Editing a nanobody against an ArsR family regulator

The starting design was a 122-residue nanobody set against an ArsR family transcriptional regulator from Betaproteobacteria. All structures and outcomes here were computed rather than measured, and real binding may differ.

Target sequence: MKYVDVTRAILEALAAVHPRGIHAEALAALVSCEEPALRKELWLLKETGAVERSGATEVCITNAAMRTLRRSPPQT

Starting design: QVQLVESGGGSVQAGGSLRLSCAASGSTLTLIVTGWYRQAPGKQRELVAAIFSLGSRNYADFVKGRFTISRDNAKNTVYLQMNSLKPEDTAVYYCKAVYGDGSRGGELVDYWGQGTQVTVSS

Predicted starting complex, target first:
């Protein structure tokens, strides 16, 4: 998706189910992103502390990222 | 169980506008994303636009600024404003909503509307 802020879409999807996670495979389908590209985005988000692993295959958003996301609503 | 009721389809001449609506019944499940898809005869169903839980929007490349997705939370309704319509926009448009399963965040449940026909004549 050339017009998609994939990073924000990932974080919003995870925020919707916080504090639970979403399976990475299901997340790829949700944000319409190919799995290799999603893995790269998730790796970067883990490095910055925005997401963390939850169990074997799930990722969840951190409390710190939740605070940042809610303070910075998307542009209309 | 969630029901999605689509409306707003119809026939219009090229250059015209239509506004599609997708009204969702109430649910205790958490809404993650609502999207509009379309399927023209002989083609695969394709994503048109999506809106996420905090309002981030996602558009297919072919939209090129002509369509806008929006949400009215009070009415549990998602809209697709379609401007500058072209004959190639002719298709059945479907609303899809994805919810989280409350007991396991890793599993999701999808609901689809029945579809609404959009016909754009030259």
């Amino acid at each position: 998706m050339k017009y998609v802020d994939v990073t924000r879409a990932i974080l919003e999807a995870l925020a919707a189910v916080h504090p639970r996670g979403i399976h990475a495979e299901a997340l790829a389908a949700l944000v319409s992103c190919e799995e290799p590209a999603l893995r790269k985005e998730l790796w970067l988000l883990k490095e910055t502390g925005a997401v963390e692993r939850s169990g074997a295959t799930e990722v969840c958003i951190t409390n710190a990222a939740m605070r940042t996301l809610r303070r910075s609503p998307p542009q209309t | 169980q969630v029901q999605l009721v689509e409306s707003g389809g119809g026939s219009v001449q090229a250059g015209g506008s239509l506004r599609l609506s997708c009204a969702a019944s109430g649910s205790t499940l958490t809404l993650i994303v609502t999207g509009w898809y379309r399927q023209a005869p002989g083609k695969q169903r394709e994503l048109v636009a999506a809106i996420f839980s905090l309002g981030s929007r996602n558009y297919a490349d072919f939209v090129k600024g002509r369509f806008t997705i929006s949400r009215d939370n009070a009415k549990n309704t998602v809209y697709l404003q379609m401007n500058s319509l072209k004959p190639e926009d002719t298709a059945v448009y479907y609303c899809k909503a994805v919810y989280g399963d409350g007991s396991r965040g890793g599993e999701l449940v999808d609901y689809w509307g029945q579809g609404t026909q959009v016909t754009v004549s030259s």

Residues are numbered sequentially along each chain, not by an antibody scheme. The binder's CDR2 loop gathered around target E12, hydrogen bonding to it through S53, L54, G55 and S56, while binder F52 lay against target A9, E12, L30 and V31. In CDR1, T30 and I32 covered target A13, A16 and V17. In CDR3, V98 and L108 rested on target L30, and G106 made a backbone hydrogen bond with target G21. The framework met the target's N-terminus. Each trial edited the working design, meaning the best binder so far.

Trial 1 concerned G55→W + Y59→M, and predicted binding worsened greatly. Binder G55 had bonded to target E12 through its backbone, while Y59 only grazed target M1. The variant could not be placed reliably. Tryptophan may have crowded the loop, though the two edits were not separated.

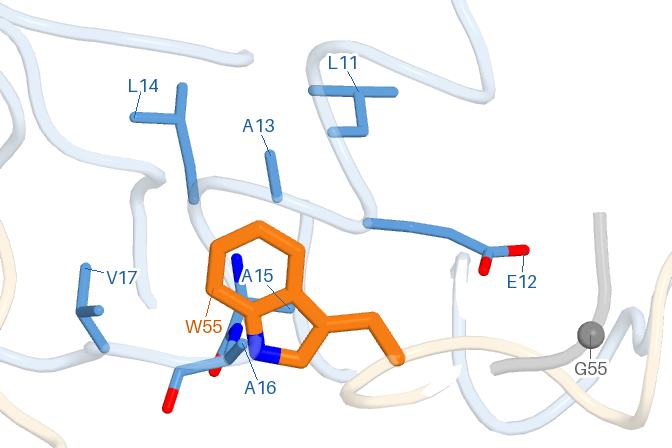
G55→W laid onto the earlier pose near target E12 and A16, with the old side chain gray, the new one orange and target residues blue. Dashes in these pictures mark polar contacts in a single prediction; the discussion ignores those that don't recur across predictions.

In trial 2, G55→F alone would probably have compromised binding. No trustworthy pose remained to show the backbone bond to target E12. Glycine takes little room and allows unusual backbone angles, and the loop may have needed either property.

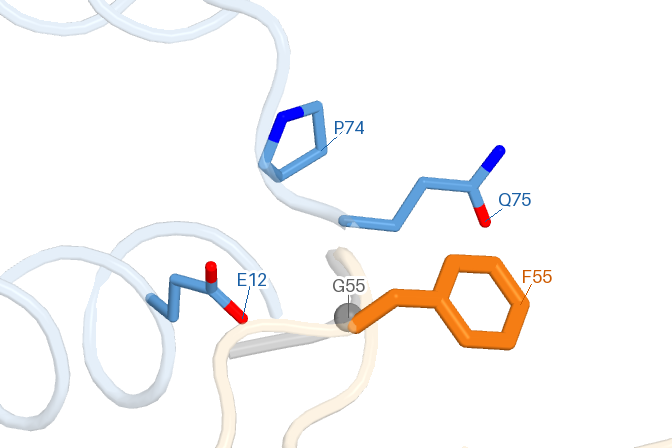
G55→F with target E12, P74 and Q75.

Where trial 3 made S53→A + G102→K + G106→L, predicted affinity fell steeply. Binder S53 and G106 had bonded to the backbones of target E12 and G21, respectively, and G102 had brushed target R20. Losing the serine hydroxyl was one plausible cost, but the new pose was uncertain and no single edit could be blamed.

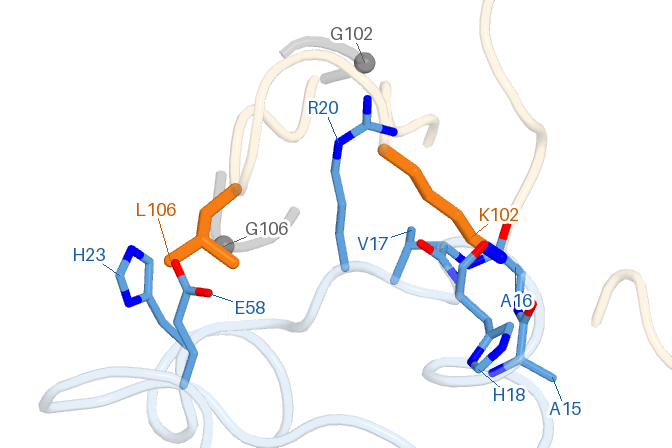
G106→L and G102→K laid onto the earlier pose near target R20, H23 and E58.

The edit in trial 4 was G55→P, and the modelled hold was far looser, with no dependable pose. Proline restricts the backbone and lacks an amide hydrogen, so it probably could not reproduce glycine's bond to target E12.

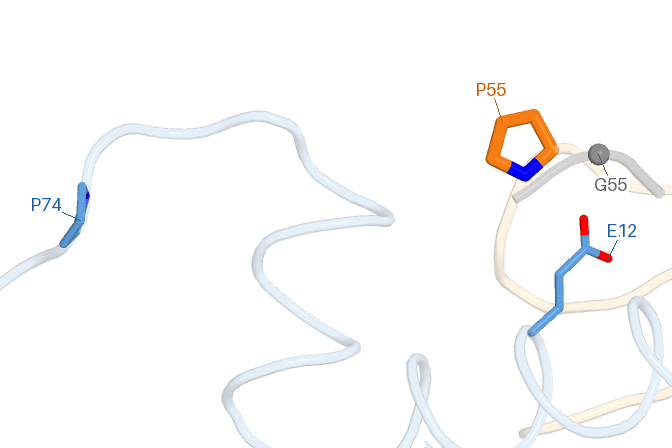
G55→P with target E12 and P74.

Trial 5 set F52→S against the working design, and predicted binding heavily favored the working design. The ring had spanned target A9, E12, L30 and V31, whereas the variant found no convincing placement. Small, polar serine presumably left this mostly nonpolar patch uncovered.

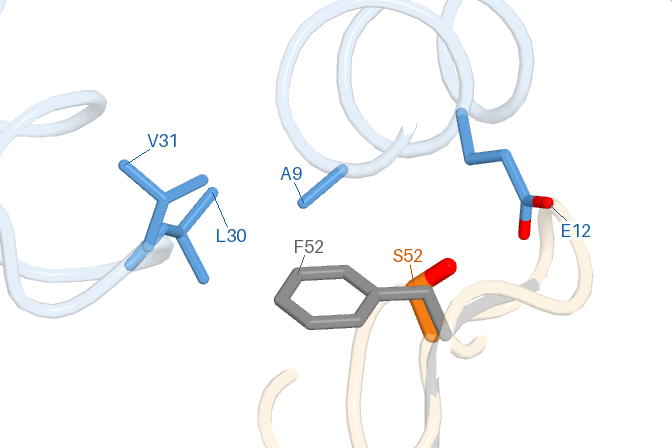
F52→S laid onto the earlier pose beside target A9, E12, L30 and V31.

Trial 6 concerned G106→S, and computed binding held about level. The backbone bond to target G21 gave way to hydrogen bonds with target H23 and E58, plus packing against the latter. The exchange appeared even, and glycine stayed.

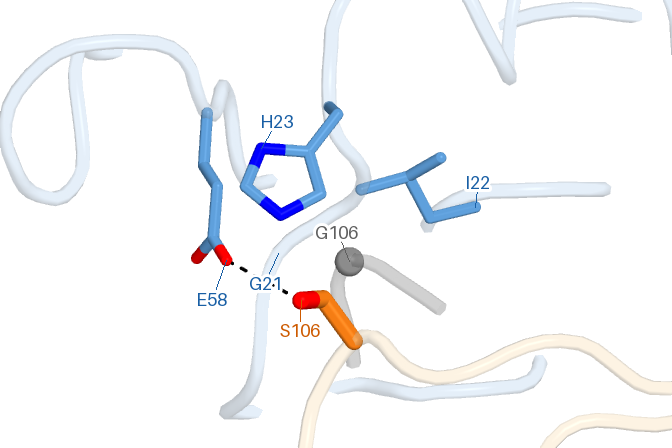
G106→S with target G21, I22, H23 and E58.

With D101→S, in trial 7, binding would probably have improved. Neither residue touched the target steadily, so the contacts did not explain the gain. The edit entered the working design.

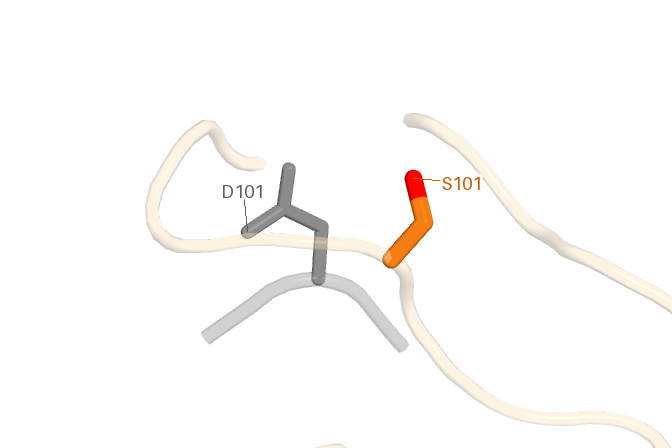
D101→S, with no target residue near enough to draw.

Where trial 8 made L29→Q + L108→V, predicted affinity climbed, and both edits were kept. Binder position 29 had no steady contact before or after. L108 had by then lain against target I22, A26 and L30; valine retained only I22, while binder I32 gained target L30. The smaller side chain may have let its neighbors settle differently, but neither edit was tested alone.

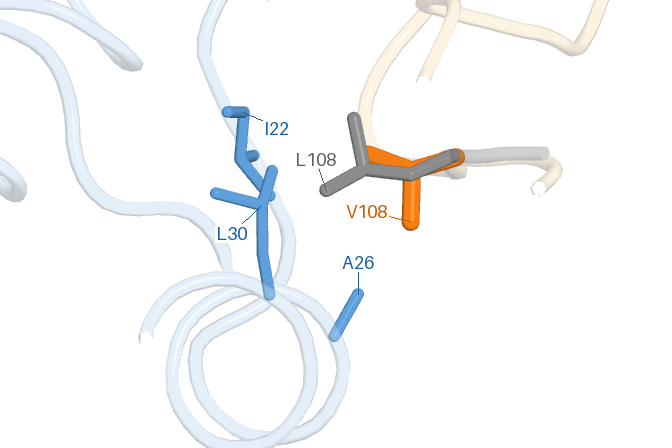
L108→V with target I22, A26 and L30.

The edit in trial 9 was L54→Y, and the expected hold was looser. Leucine had touched target A15. Tyrosine also reached target E12 and L69, and binder S56 traded packing against E12 for hydrogen bonds to it. These added contacts did not explain the loss, a reminder that touching more need not mean fitting better.

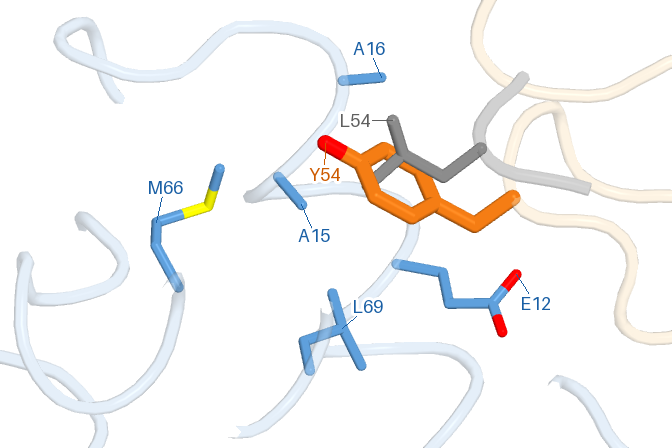
L54→Y with target E12, A15 and L69.

Trial 10 compared L54→V + G100→R + R104→K with the working design, which had a large predicted advantage. Binder L54 had rested on target A15, while G100 had skimmed target V17 and R104 target R20 and E58. The variant's pose was unresolved. Either branching close to the CDR2 backbone or new bulk in CDR3 could have interfered.

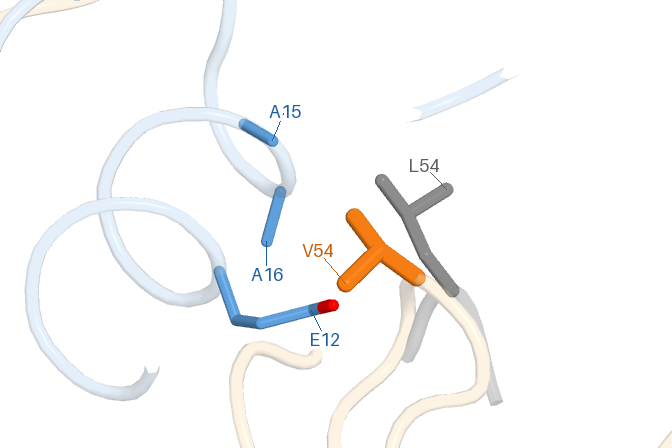
L54→V laid onto the earlier pose near target E12, A15 and A16.

Trial 11 concerned G106→D, and modelled binding worsened sharply. Glycine had paired with the backbones of target G21 and H23, and aspartate left no reliable pose. Since serine had been tolerated earlier, the trouble may have been negative charge near target E58.

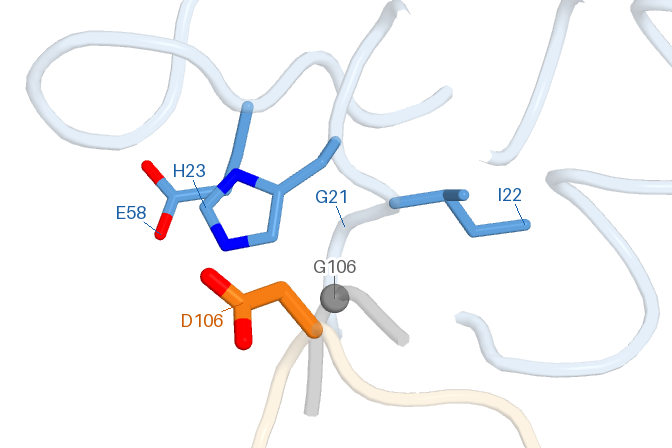
G106→D with target G21, H23 and E58.

In trial 12, V33→L + R57→T + E107→S would probably have weakened binding. Binder L33 firmed up a faint contact with target L30, position 57 exchanged packing on target T76 for bonds to the Q75 backbone, and position 107 still only grazed target H23. Binder S56 also gained a bond to target E12. Nothing in these contacts accounted for the decline, and the edits were dropped.

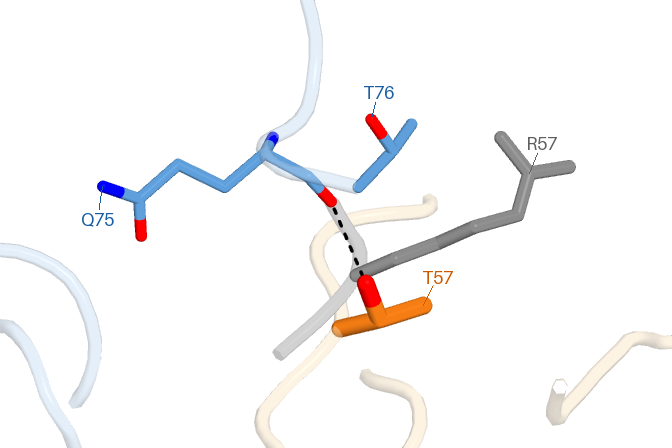
R57→T with target Q75 and T76.

Where trial 13 made L31→K + R57→A + G105→P, computed affinity rose, and all three were carried forward. Binder position 31 remained marginal against target A16. A57 paired with the backbone of target Q75, replacing arginine's contact with T76, and P105 made a backbone bond to target H23, which glycine had only brushed. Binder F52 regained target V31, and S53 bonded to target E12 and touched A16, although binder S56 lost its packing against E12. Proline may have steadied CDR3, but the credit belonged to the group.

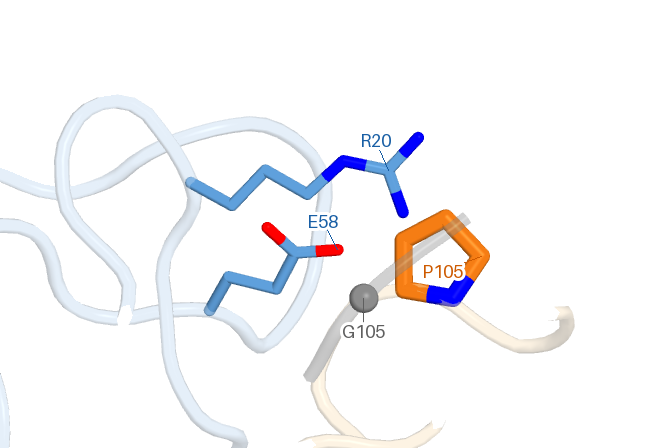
G105→P with target R20 and E58.

The edits in trial 14 were S53→D + Y59→W, and the predicted hold was looser. Binder position 53 lost target E12 and A16, and position 59 lost its faint touch on target T76. Binder L54 and S56 lost bonds to target E12 and R8, respectively, while F52 traded target V31 for A13. Repulsion between aspartate and E12 was a plausible cause, though tryptophan could have contributed.

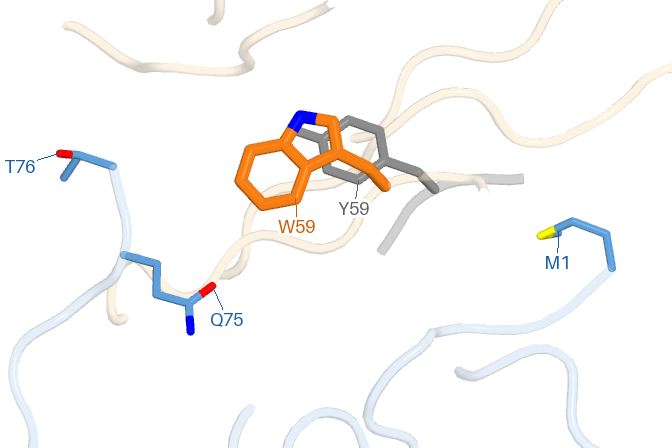
Y59→W with target M1, Q75 and T76.

Trial 15 set S53→Y + L54→V against the working design, and the variant fell far behind in predicted binding. Both original residues had bonded to target E12, with serine also touching target A16 and leucine L69. No credible pose survived, perhaps because the loop could not accommodate the new shapes.

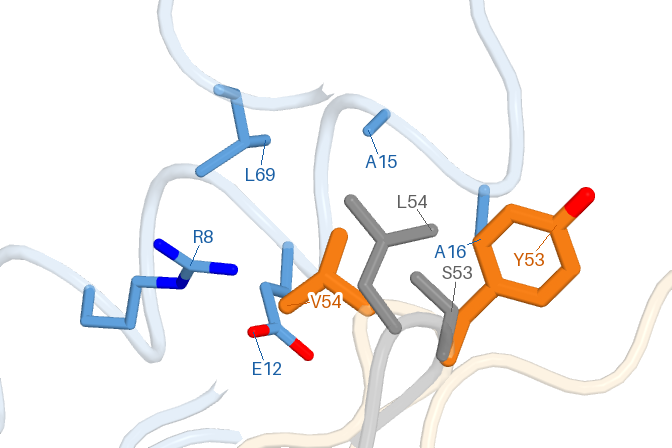
S53→Y and L54→V laid onto the earlier pose near target E12, A16 and L69.

Trial 16 concerned T30→P, and predicted binding improved, so the edit was kept. Threonine had by then only skimmed target A16. Proline sat against both A16 and V17, and binder Q29 gained a hydrogen bond to target R20. The nonpolar ring probably suited this patch and may have held CDR1 in a useful shape.

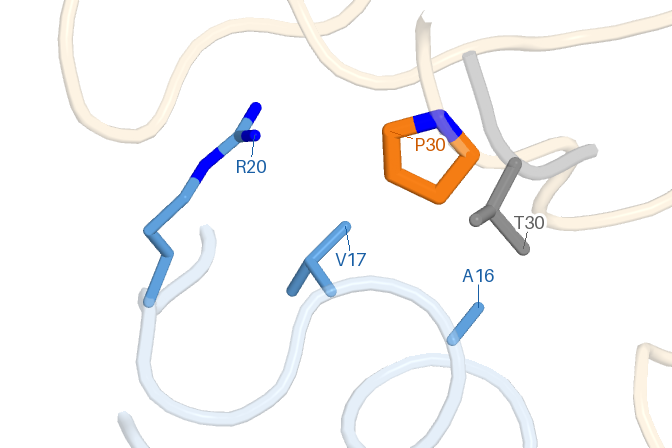
T30→P with target A16, V17 and R20.

With V98→T + G102→P, in trial 17, binding would probably have been about unchanged. Threonine, similar in shape to valine, preserved the contact with target L30, and binder position 102 had no steady contact either way. Neither edit was adopted.

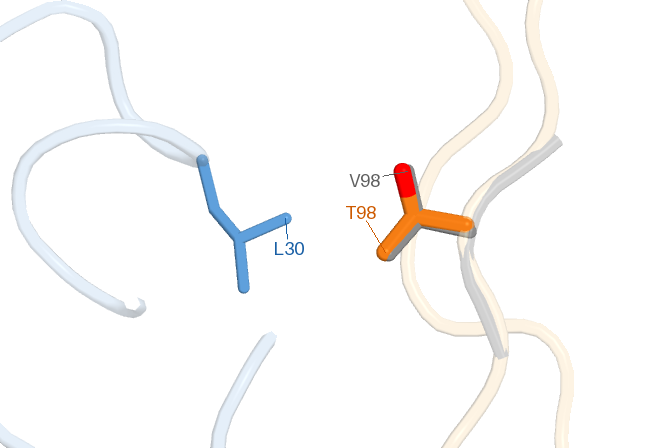
V98→T with target L30.

Where trial 18 made K31→L + G55→I + N58→E, expected affinity dropped steeply and the pose became uncertain. Binder K31 had grazed target A16, G55 had bonded to target E12, and N58 had both bonded to and packed against target V4. The result matched the earlier replacements of G55, though the other edits may have added to it.

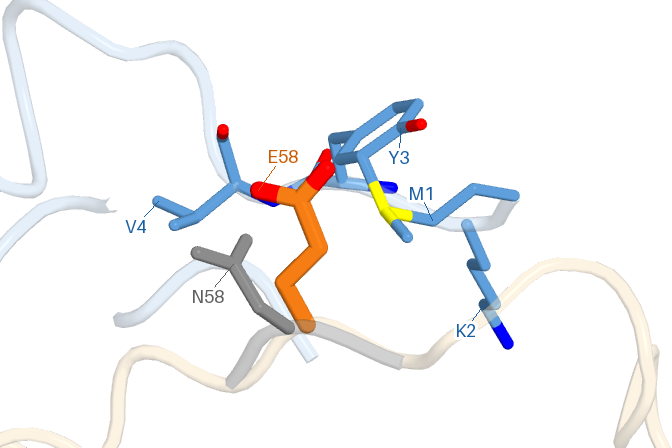
N58→E laid onto the earlier pose near target M1, K2, Y3 and V4.

The best design overall came from trial 16 and carried L29→Q + T30→P + L31→K + R57→A + D101→S + G105→P + L108→V. It was predicted to bind far better than the start, with a confidently modelled interface.

Final design: QVQLVESGGGSVQAGGSLRLSCAASGSTQPKIVTGWYRQAPGKQRELVAAIFSLGSANYADFVKGRFTISRDNAKNTVYLQMNSLKPEDTAVYYCKAVYGSGSRPGEVVDYWGQGTQVTVSS

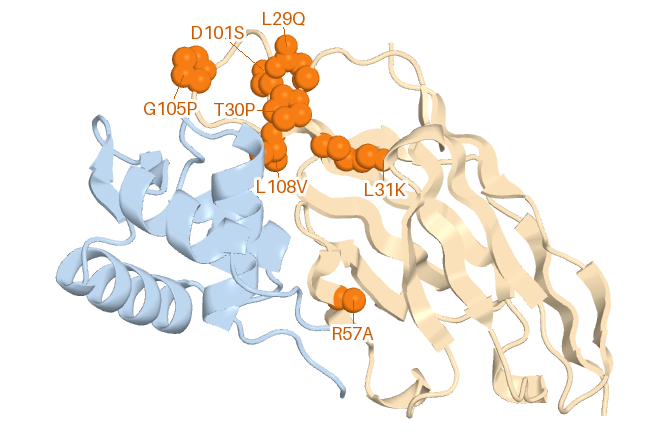
The final complex, with the target pale blue, the binder pale orange and side chains that differ from the start as orange spheres.

For this target, the predictions favored a CDR2 fitted closely around target E12: aromatic F52 on the neighboring nonpolar patch, small hydroxyl-bearing S53, leucine at 54 and glycine at 55, with S56 adding hydrogen bonds. Binder A57 and N58 bonded to the target backbone at Q75 and V4. Nonpolar P30 and I32 in CDR1 covered target A16 and V17, while polar Q29 reached target R20. In CDR3, the favored design used the backbones of S101, P105 and G106 to bond to target R20 and H23, with a valine-sized side chain at 98 against target L30. The predictions argued against replacing binder G55, shrinking F52 to serine, enlarging L54 to tyrosine, or placing an acidic side chain at 106 and, less certainly, at 53, where the target had glutamates nearby.